The target was a bacterial DUF971 domain-containing protein.

Target sequence: MVTLPTGFELAPQARELILTWTDGEVTRHDYTELRRLCPCANCEIERDKVRQSMGLRIISGTRPHPAAPLLLKVEPVGRYALRFEWEDGHSAGIYPFAFLREHRLE

Starting antibody Fv, numbered sequentially along each chain: VH: QVQLVQSGAEVKKPGSSVKVSCKASGGSFSRSVISWVRQAPGQGLEWMGRINLLLGTINYAQKFQGRVTITADKSTSTAYMELSSLRSEDTAVYYCARGRQVKGGVSFDLAYWGQGTLVTVSS VL: DIQMTQSPSSVSASVGDRVTITCRASQGIFAGLAWYQQTPGKAPKLLIYAASNLQSGVPSRFSGSGSGTDFTLTISSLQPEDFATYYCQQYFIVPWTFGPGTKVDIK

Here is the predicted structure of the unmutated complex.
């Protein structure tokens, strides 16, 4: 059988999503990385534009205040993925379980 | 082995508060998720809330929001549940429970249960 | 909040019978479901976690199946000690919720 989620916890102070799984593992996911890696079509297009650009990065010595948006809601999608609603209003990302298990904090 | 030992039975008047303790032994208390579950006479199980000691988070069932306070003392490995503004319908057995120890934390299933604490609210 | 229902509410059965209890969640919970057994005067006992995993020390006549919204507890051959009330509980998303219970009585 496939490995499925059994539960989750939102930890807003740590800005982490915690997932528990049928194989007994517990995985941790940083909100900043989850939001940055959103797999929806628009976010993929934006990441492609950034990869094709030359010199259009935020200057490393100067940053805006980088508070990651809070993860507000987690919804099941079929039997294979989760959808996230973010504080910045973004909600189009569908994150397959394999993706979530691959992109976890150690 | 994980064991949860609760404080003794209590008789309370309406409008008062009760605080039930749950002392844990075995396993890692500071990385535990402790739930409180009650059962009125002849009724089913009712989840009240939980404290996740690893993450420092607390969640309550909506029905008890505002009346229940769940706390813990890591130095004594003891969790507490306080229910205020007691009514006769709060007469129940109150259980603490926690999950199995797993890599990276504690599971959310309720594998270990205290013996229960009868709280009687008489008018 | 996720409502849990159970069917049947009670069943009369004989030793040796196969007993099947169903549990339904109002929303998808993947495999975040546990089954508990409770005899009168005692704390609940975990039987099944993660929908289908048998807890240590629980007899192999107990099994769980399902994912998503529909779940089943099966007792393959009922024993005298199995006359009890059985609860499902979702723990996928807080607030965690119990089903109303299924009482298994001797026929």
């Amino acid at each position: 059988m496939v490995t499925l989620p059994t539960g989750f916890e939102l930890a807003p102070q740590a800005r982490e999503l915690i997932l528990t799984w049928t194989d007994g593992e517990v995985t941790r996911h940083d909100y900043t990385e989850l939001r940055r890696l959103c797999p929806c079509a628009n976010c993929e297009i934006e990441r492609d534009k950034v990869r094709q650009s030359m010199g259009l990065r935020i200057i490393s010595g100067t940053r805006p205040h980088p508070a990651a948006p809070l993860l507000l809601k987690v919804e099941p999608v079929g039997r294979y993925a989760l959808r996230f609603e973010w504080e910045d209003g973004h909600s189009a990302g569908i994150y397959p379980f394999a993706f979530l298990r691959e992109h976890r904090l150690e | 082995q994980v064991q949860l030992v609760q404080s003794g039975a209590e008789v309370k008047k309406p409008g008062s508060s009760v605080k039930v303790s749950c002392k844990a032994s075995g396993g890692s208390f500071s990385r535990s998720v402790i739930s409180w579950v009650r059962q009125a006479p002849g009724q089913g199980l009712e989840w009240m809330g939980r404290i996740n000691l690893l993450l420092g988070t607390i969640n309550y069932a909506q029905k008890f929001q505002g009346r229940v306070t769940i706390t813990a003392d890591k130095s004594t490995s003891t969790a507490y549940m306080e229910l205020s503004s007691l009514r006769s319908e709060d007469t129940a057995v109150y259980y603490c429970a926690r999950g199995r120890q797993v890599k990276g934390g504690v599971s959310f299933d309720l594998a270990y249960w205290g013996q229960g604490t009868l709280v009687t609210v008489s008018s | 909040d996720i409502q849990m229902t159970q069917s049947p509410s009670s069943v009369s059965a004989s030793v040796g019978d196969r007993v099947t209890i169903t549990c339904r969640a109002s929303q998808g919970i993947f495999a975040g479901l546990a089954w508990y057994q409770q005899t009168p005067g005692k704390a609940p006992k975990l039987l099944i976690y993660a929908a289908s995993n048998l807890q240590s020390g629980v007899p192999s006549r107990f099994s769980g199946s399902g994912s998503g919204t529909d779940f089943t507890l099966t007792i393959s051959s009922l024993q005298p000690e199995d006359f009890a009330t059985y609860y499902c509980q979702q723990y996928f998303i807080v607030p965690w919720t119990f089903g109303p219970g299924t009482k298994v009585d001797i026929k």

All structures and shifts in binding described here came from computation, not from experiment.

Trial 1 combined heavy F108M with light A31N, Y91Q and F92T. Heavy F108 had rested against target G7, F8 and T20. In the light chain, A31 had touched target L4, Y91 target T6, and F92 target G7, F8 and P76. The backbones of light A31 and F92 had also hydrogen-bonded to those of target P5 and F8, respectively. The modelled interface deteriorated sharply, and the starting design remained the current lead. The variant could not be placed reliably on the target, so no single change could be blamed.

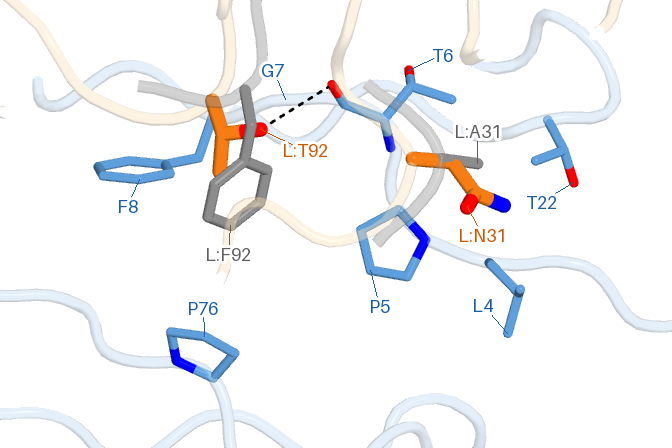
Light F92T and A31N near target L4, P5, F8 and P76, with old side chains in gray, new ones in orange and target residues in blue. Each close-up shows one of several predicted models, with close polar atoms joined by dashes; the discussion ignores those that don't recur across predictions.

Trial 2 made heavy G104D and light G28L, Y91R and F92D. Heavy G104 had only grazed target V26, and light G28 target P76, while the two aromatics had covered target T6 to F8. The set was predicted to be severely damaging and was dropped. No dependable binding geometry emerged. Burying charges where rings had lain may have been costly.

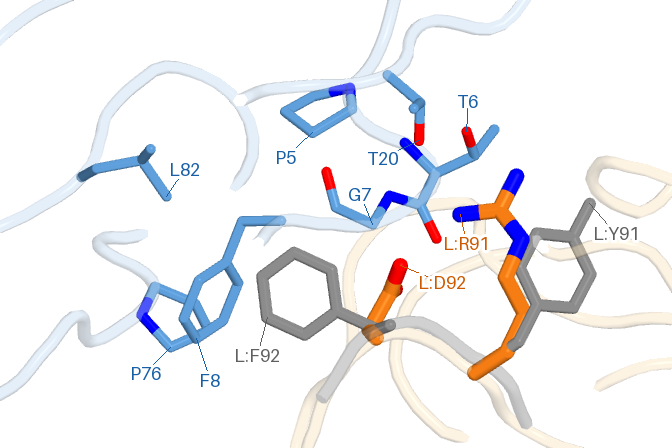
Light F92D and Y91R, superimposed on the earlier design's pose, beside target T6, G7, F8 and P76.

In trial 3, light G28M, A31W, Y91T and F92M replaced residues that faced target L4 to F8 and P76. Again the modelled interface deteriorated greatly, and nothing was kept. The arrangement of the complex was uncertain. All three variants had lost both light Y91 and F92, which suggested, without proving, that this aromatic pair mattered.

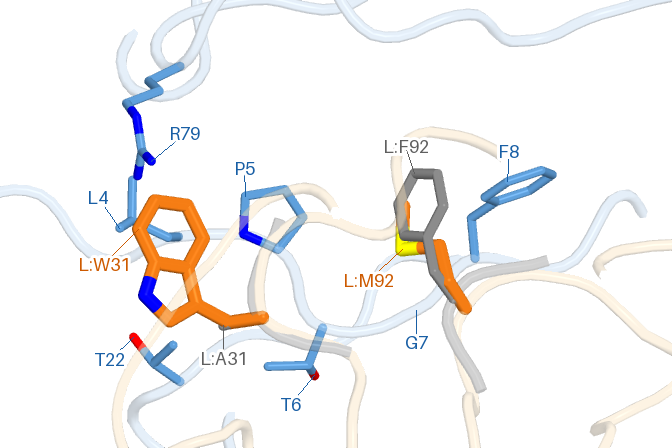
Light F92M and A31W beside target L4 to F8, T22 and R79.

Trial 4 tested light F30L alone. The phenylalanine had lain against target P5, P76, R79, L82 and F97, a largely nonpolar patch. The change was predicted to be advantageous, and this variant became the current lead. Leucine kept target P5, P76 and F97 but no longer reached R79 or L82. A smaller hydrophobic side chain perhaps fitted more comfortably, despite touching less.

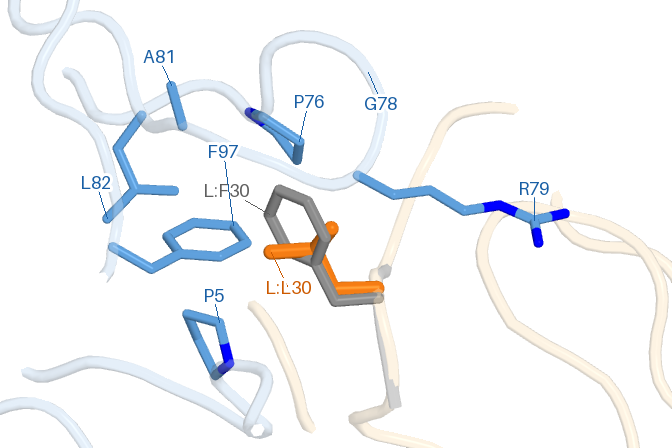
Light F30L among target P5, P76, R79, L82 and F97.

Trial 5 introduced light G32P at a glycine that had brushed target P5 and T6. The modelled interface deteriorated badly, so glycine stayed. Proline pressed on target T6 and light F92 gained target P5, but light A31 lost both target L4 and its backbone bond to P5, and heavy F108 lost target F8. Proline restricts the backbone and probably distorted this light-chain loop.

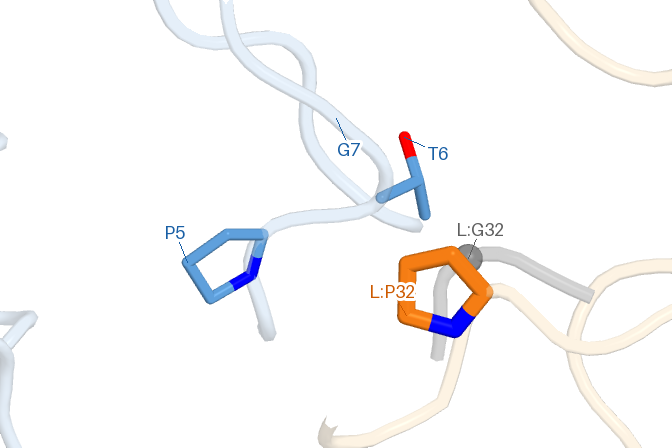
Light G32P next to target P5, T6 and G7.

Trial 6 brought together heavy L55E, G104L and F108V with light A31S. Heavy L55 had touched target E9, heavy G104 had skimmed V26, heavy F108 had covered G7, F8 and T20, and light A31 had held L4 and P5. The prediction was strongly damaging, and the set was discarded. Heavy E55 touched target E9 and I18 and formed a salt bridge with R28, while light S31 preserved alanine's contacts. Heavy L104 and V108 made no lasting contact, and light S67 lost a hydrogen bond to target R79. Repulsion between heavy E55 and target E9 was one possible cause among several.

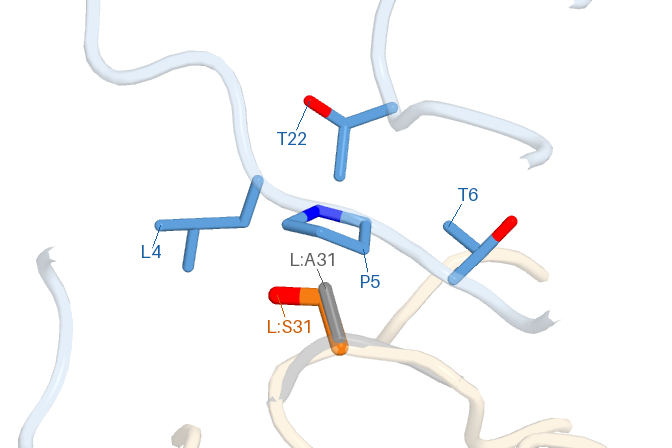
Light A31S beside target L4, P5, T6 and T22.

Heavy D109N, in trial 7, neutralized a residue with no stable hold on the target. It was predicted to be tolerated, without displacing the current lead. Asparagine also stayed clear of the target, so the charge seemed to matter little.

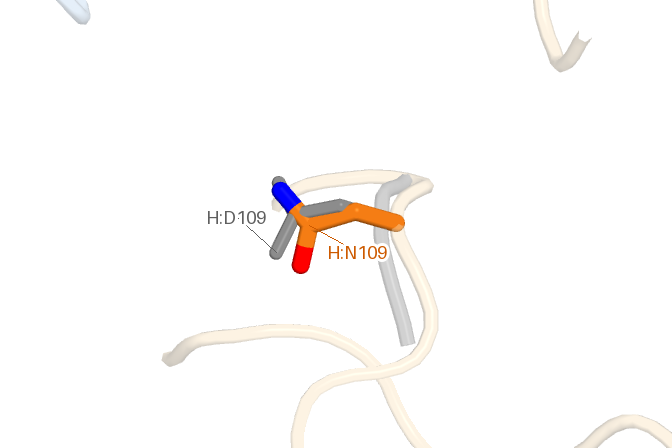
Heavy D109N, with no target residue near enough to be drawn.

Trial 8 made light A31Y, enlarging the alanine that touched target L4 and bonded to the backbone of P5. The modelled interface deteriorated steeply, and alanine was retained. Tyrosine reached target L4 and T22, and heavy V102 gained target G24, but the bond to P5 vanished, as did that between light S67 and target R79. The bulky ring likely pushed the loop out of hydrogen-bonding range.

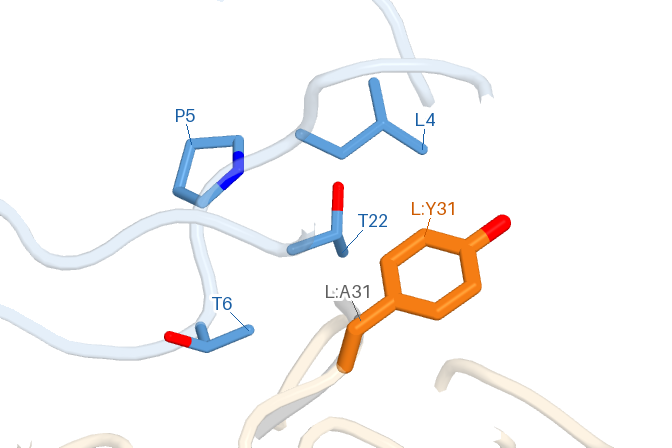
Light A31Y with target L4, P5, T6 and T22.

In trial 9, light N53T replaced an asparagine hydrogen-bonded to the backbone of target T22. The modelled interface fared about the same, and the current lead stood. Threonine made no persistent contact. The lost bond was apparently worth little, as often happens where water can substitute.

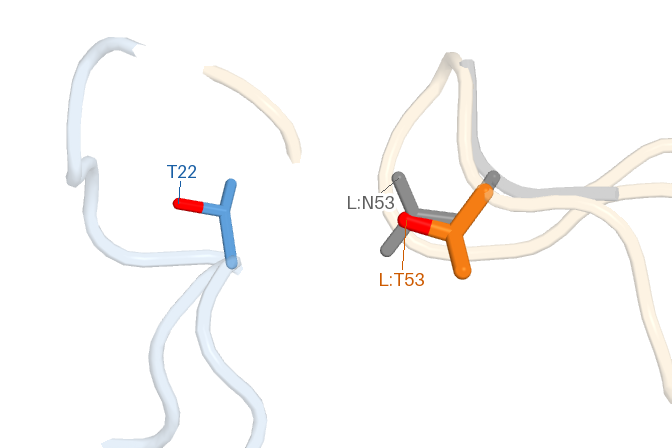
Light N53T near target T22.

Trial 10 tried heavy F108I, removing the ring that lay on target G7, F8 and T20. This was predicted to be tolerated, though it was not adopted. Isoleucine only skimmed target G7 and T20, so the ring's broad contact appeared dispensable.

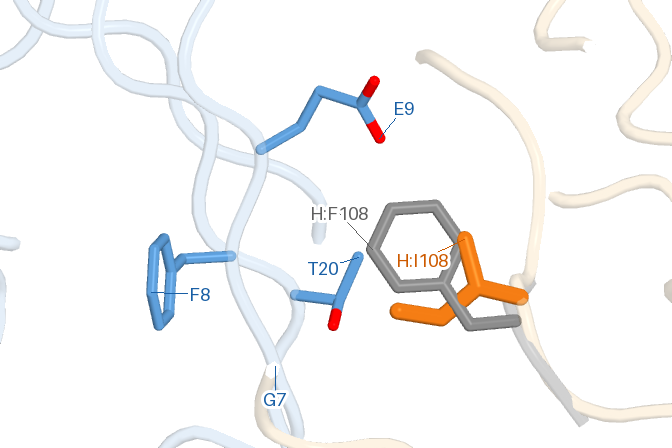
Heavy F108I facing target G7, F8, E9 and T20.

Trial 11 paired heavy N59S and G105S with light Y91H and F92S. The heavy residues had made glancing contact with target E9 and V26, respectively, while the light aromatics had covered T6 to F8 and P76. A large deterioration of the modelled interface ruled the set out. No trustworthy placement was found, as in every earlier variant lacking both light Y91 and F92, although neither loss was isolated.

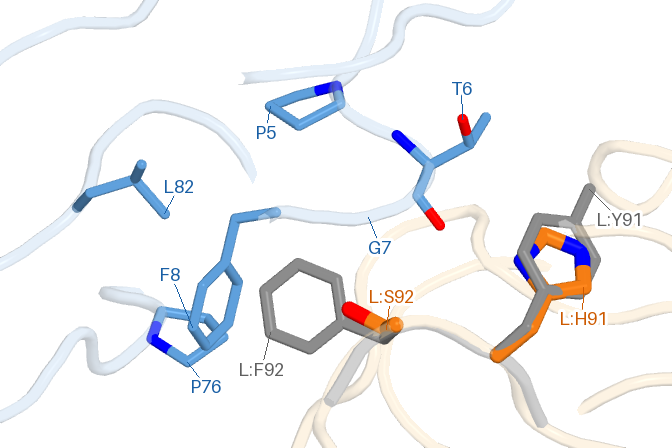
Light F92S and Y91H near target T6, G7, F8 and P76.

Trial 12 used heavy G104E to add a charge where glycine had just reached target V26. The predicted effect was neutral, and the current lead was unchanged. Glutamate also merely grazed that valine, suggesting spare room here but no partner for the charge.

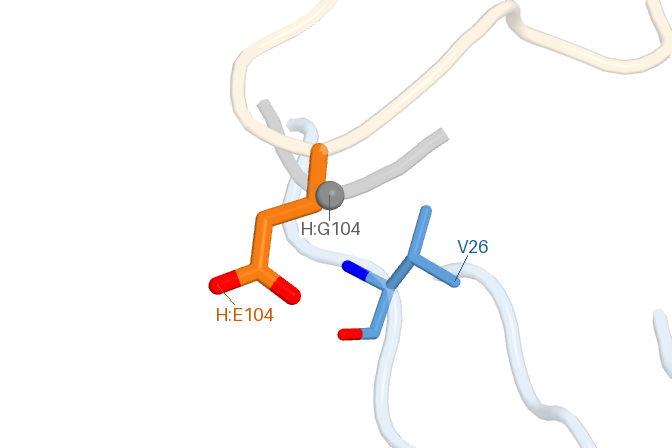
Heavy G104E beside target V26.

Trial 13 comprised heavy G104W and light G28A, L30V and F92W. The glycines had brushed target V26 and P76, light L30 had touched target P5, P76 and F97, and light F92 had covered G7, F8 and P76. Together the changes were predicted to be tolerated, and none was carried forward. Light W92 kept its predecessor's contacts and backbone bond, adding target P5, T6, V74 and L82. Light V30 matched leucine's contacts, light A28 settled on target P76, and heavy W104 hardly met V26. Heavy N52, however, lost a hydrogen bond to target E9. Keeping an aromatic at light 92 plausibly preserved the fit, but the added contact brought no net gain.

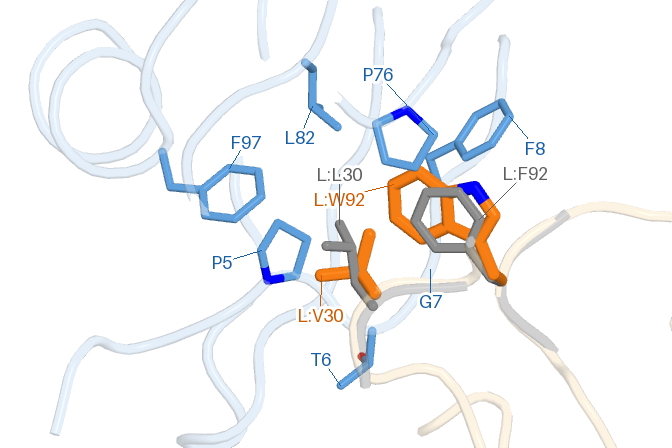
Light F92W and L30V among target P5, F8, P76, L82 and F97.

With light A31H, trial 14 returned to the alanine against target L4 and P5. The change was predicted to be highly damaging and was rejected. Like tyrosine, histidine touched target L4 and T22 while the hydrogen bonds to target P5 and R79 disappeared. Heavy V102 gained target G24 and heavy K103 formed a salt bridge with target E25, without compensating. Excess bulk was again the likely problem.

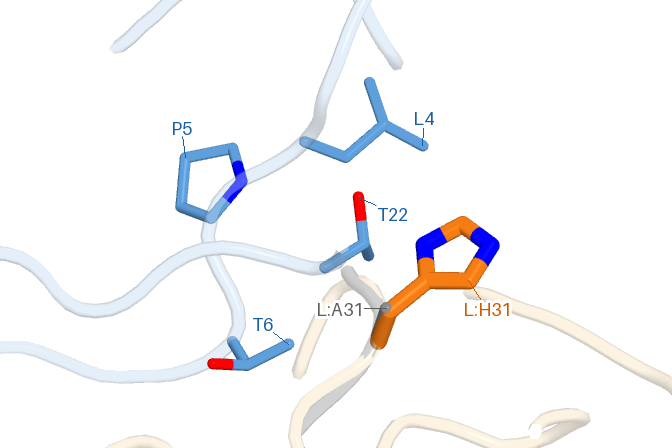
Light A31H next to target L4, P5, T6 and T22.

Trial 15 made heavy T57I at a threonine hydrogen-bonded to target E9. The modelled interface improved, and the change joined light F30L in the current lead. Isoleucine lay against target A11, although the bond to E9 was gone and light F92 lost its backbone bond to target F8. Nonpolar contact with alanine may have been worth more than another bond to a glutamate that already had partners.

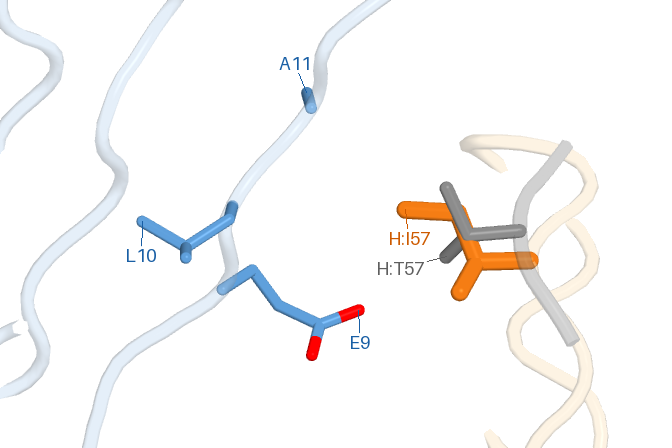
Heavy T57I alongside target E9, L10 and A11.

In trial 16, heavy R50K altered a residue salt-bridged to target E9. The modelled interface held level, so arginine remained. Lysine kept the bridge, and heavy L55 gained target I18. Either positive side chain seemed to serve.

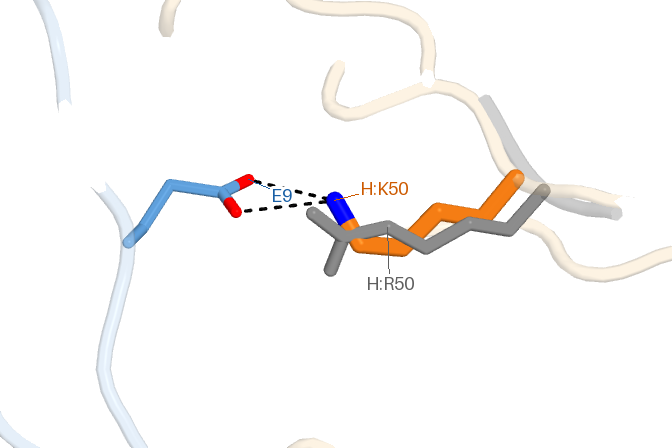
Heavy R50K opposite target E9.

Trial 17 combined heavy L55R, G104T and V106F with light I93Q. Heavy L55 had touched target E9, heavy G104 had grazed V26, heavy V106 had lacked a regular contact, and light I93 had rested on target F8. The combination was predicted to be advantageous and became the current lead. Heavy R55 formed a salt bridge with target E9 and touched I18, despite approaching the positive R28. Heavy T104 hydrogen-bonded to the backbone of target V26, while heavy F106 found no partner. Light Q93 stayed on target F8, and light F92 regained its backbone bond there. The new polar interactions offered a plausible explanation, but no change could be credited alone.

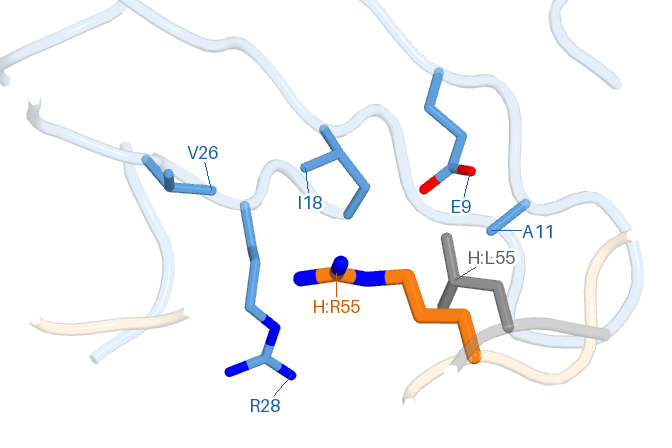
Heavy L55R among target E9, A11, I18, V26 and R28.

Trial 18 applied heavy F106V, reverting a residue with no consistent target contact. The reversal was predicted to be tolerated, and the current lead kept phenylalanine. Valine likewise stayed off the target. The bridge from heavy R55 to target E9 and the bond from light N53 to target T22 both lapsed, suggesting that neither they nor heavy F106 were essential.

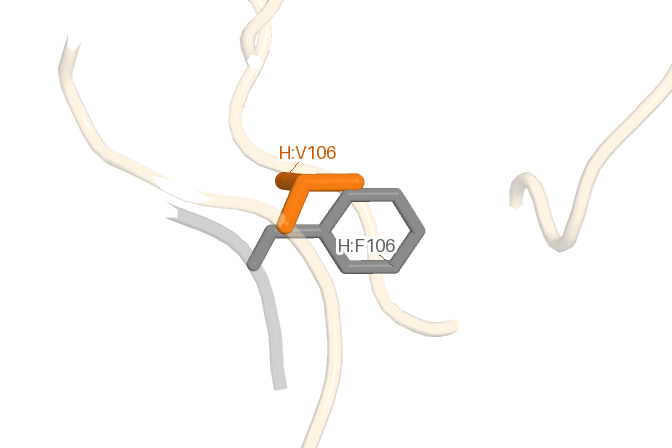
Heavy F106V, with no target residue within drawing range.

The best design overall came from trial 17 and carried heavy L55R, T57I, G104T and V106F with light F30L and I93Q. Its modelled interface was confidently placed and greatly improved over the start.

Final sequence: VH: QVQLVQSGAEVKKPGSSVKVSCKASGGSFSRSVISWVRQAPGQGLEWMGRINLLRGIINYAQKFQGRVTITADKSTSTAYMELSSLRSEDTAVYYCARGRQVKTGFSFDLAYWGQGTLVTVSS VL: DIQMTQSPSSVSASVGDRVTITCRASQGILAGLAWYQQTPGKAPKLLIYAASNLQSGVPSRFSGSGSGTDFTLTISSLQPEDFATYYCQQYFQVPWTFGPGTKVDIK

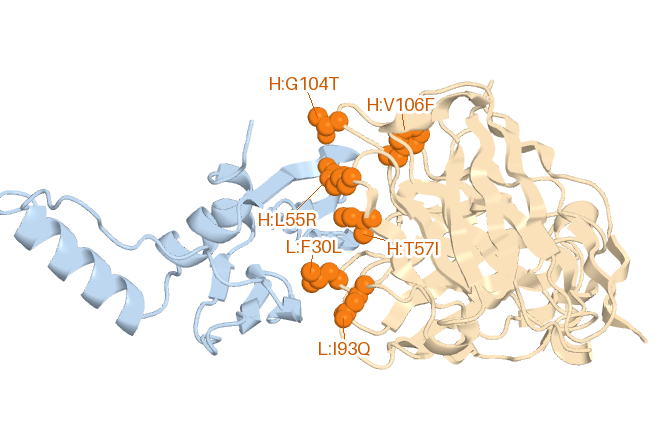
The whole final complex, with the target in pale blue, the binder in pale orange and side chains differing from the start as orange spheres.

The predictions favored a light chain fitted closely along target L4 to F8. That meant a small residue at light 31, allowing the backbone bond to target P5, glycine at light 32, and large aromatics at light 91 and 92. At light 30, leucine suited the patch of target P5, P76 and F97 better than phenylalanine. In the heavy chain, they favored a positive residue at 50 facing target E9 and a hydrophobic one at 57 against target A11. Arginine at heavy 55 and threonine at heavy 104 were supported only as part of a group, while light 53 and heavy 106, 108 and 109 accepted the single changes tried. The choices they disfavored were bulky rings at light 31, proline at light 32, replacing light Y91 and F92 together and, less certainly, a negative charge beside target E9.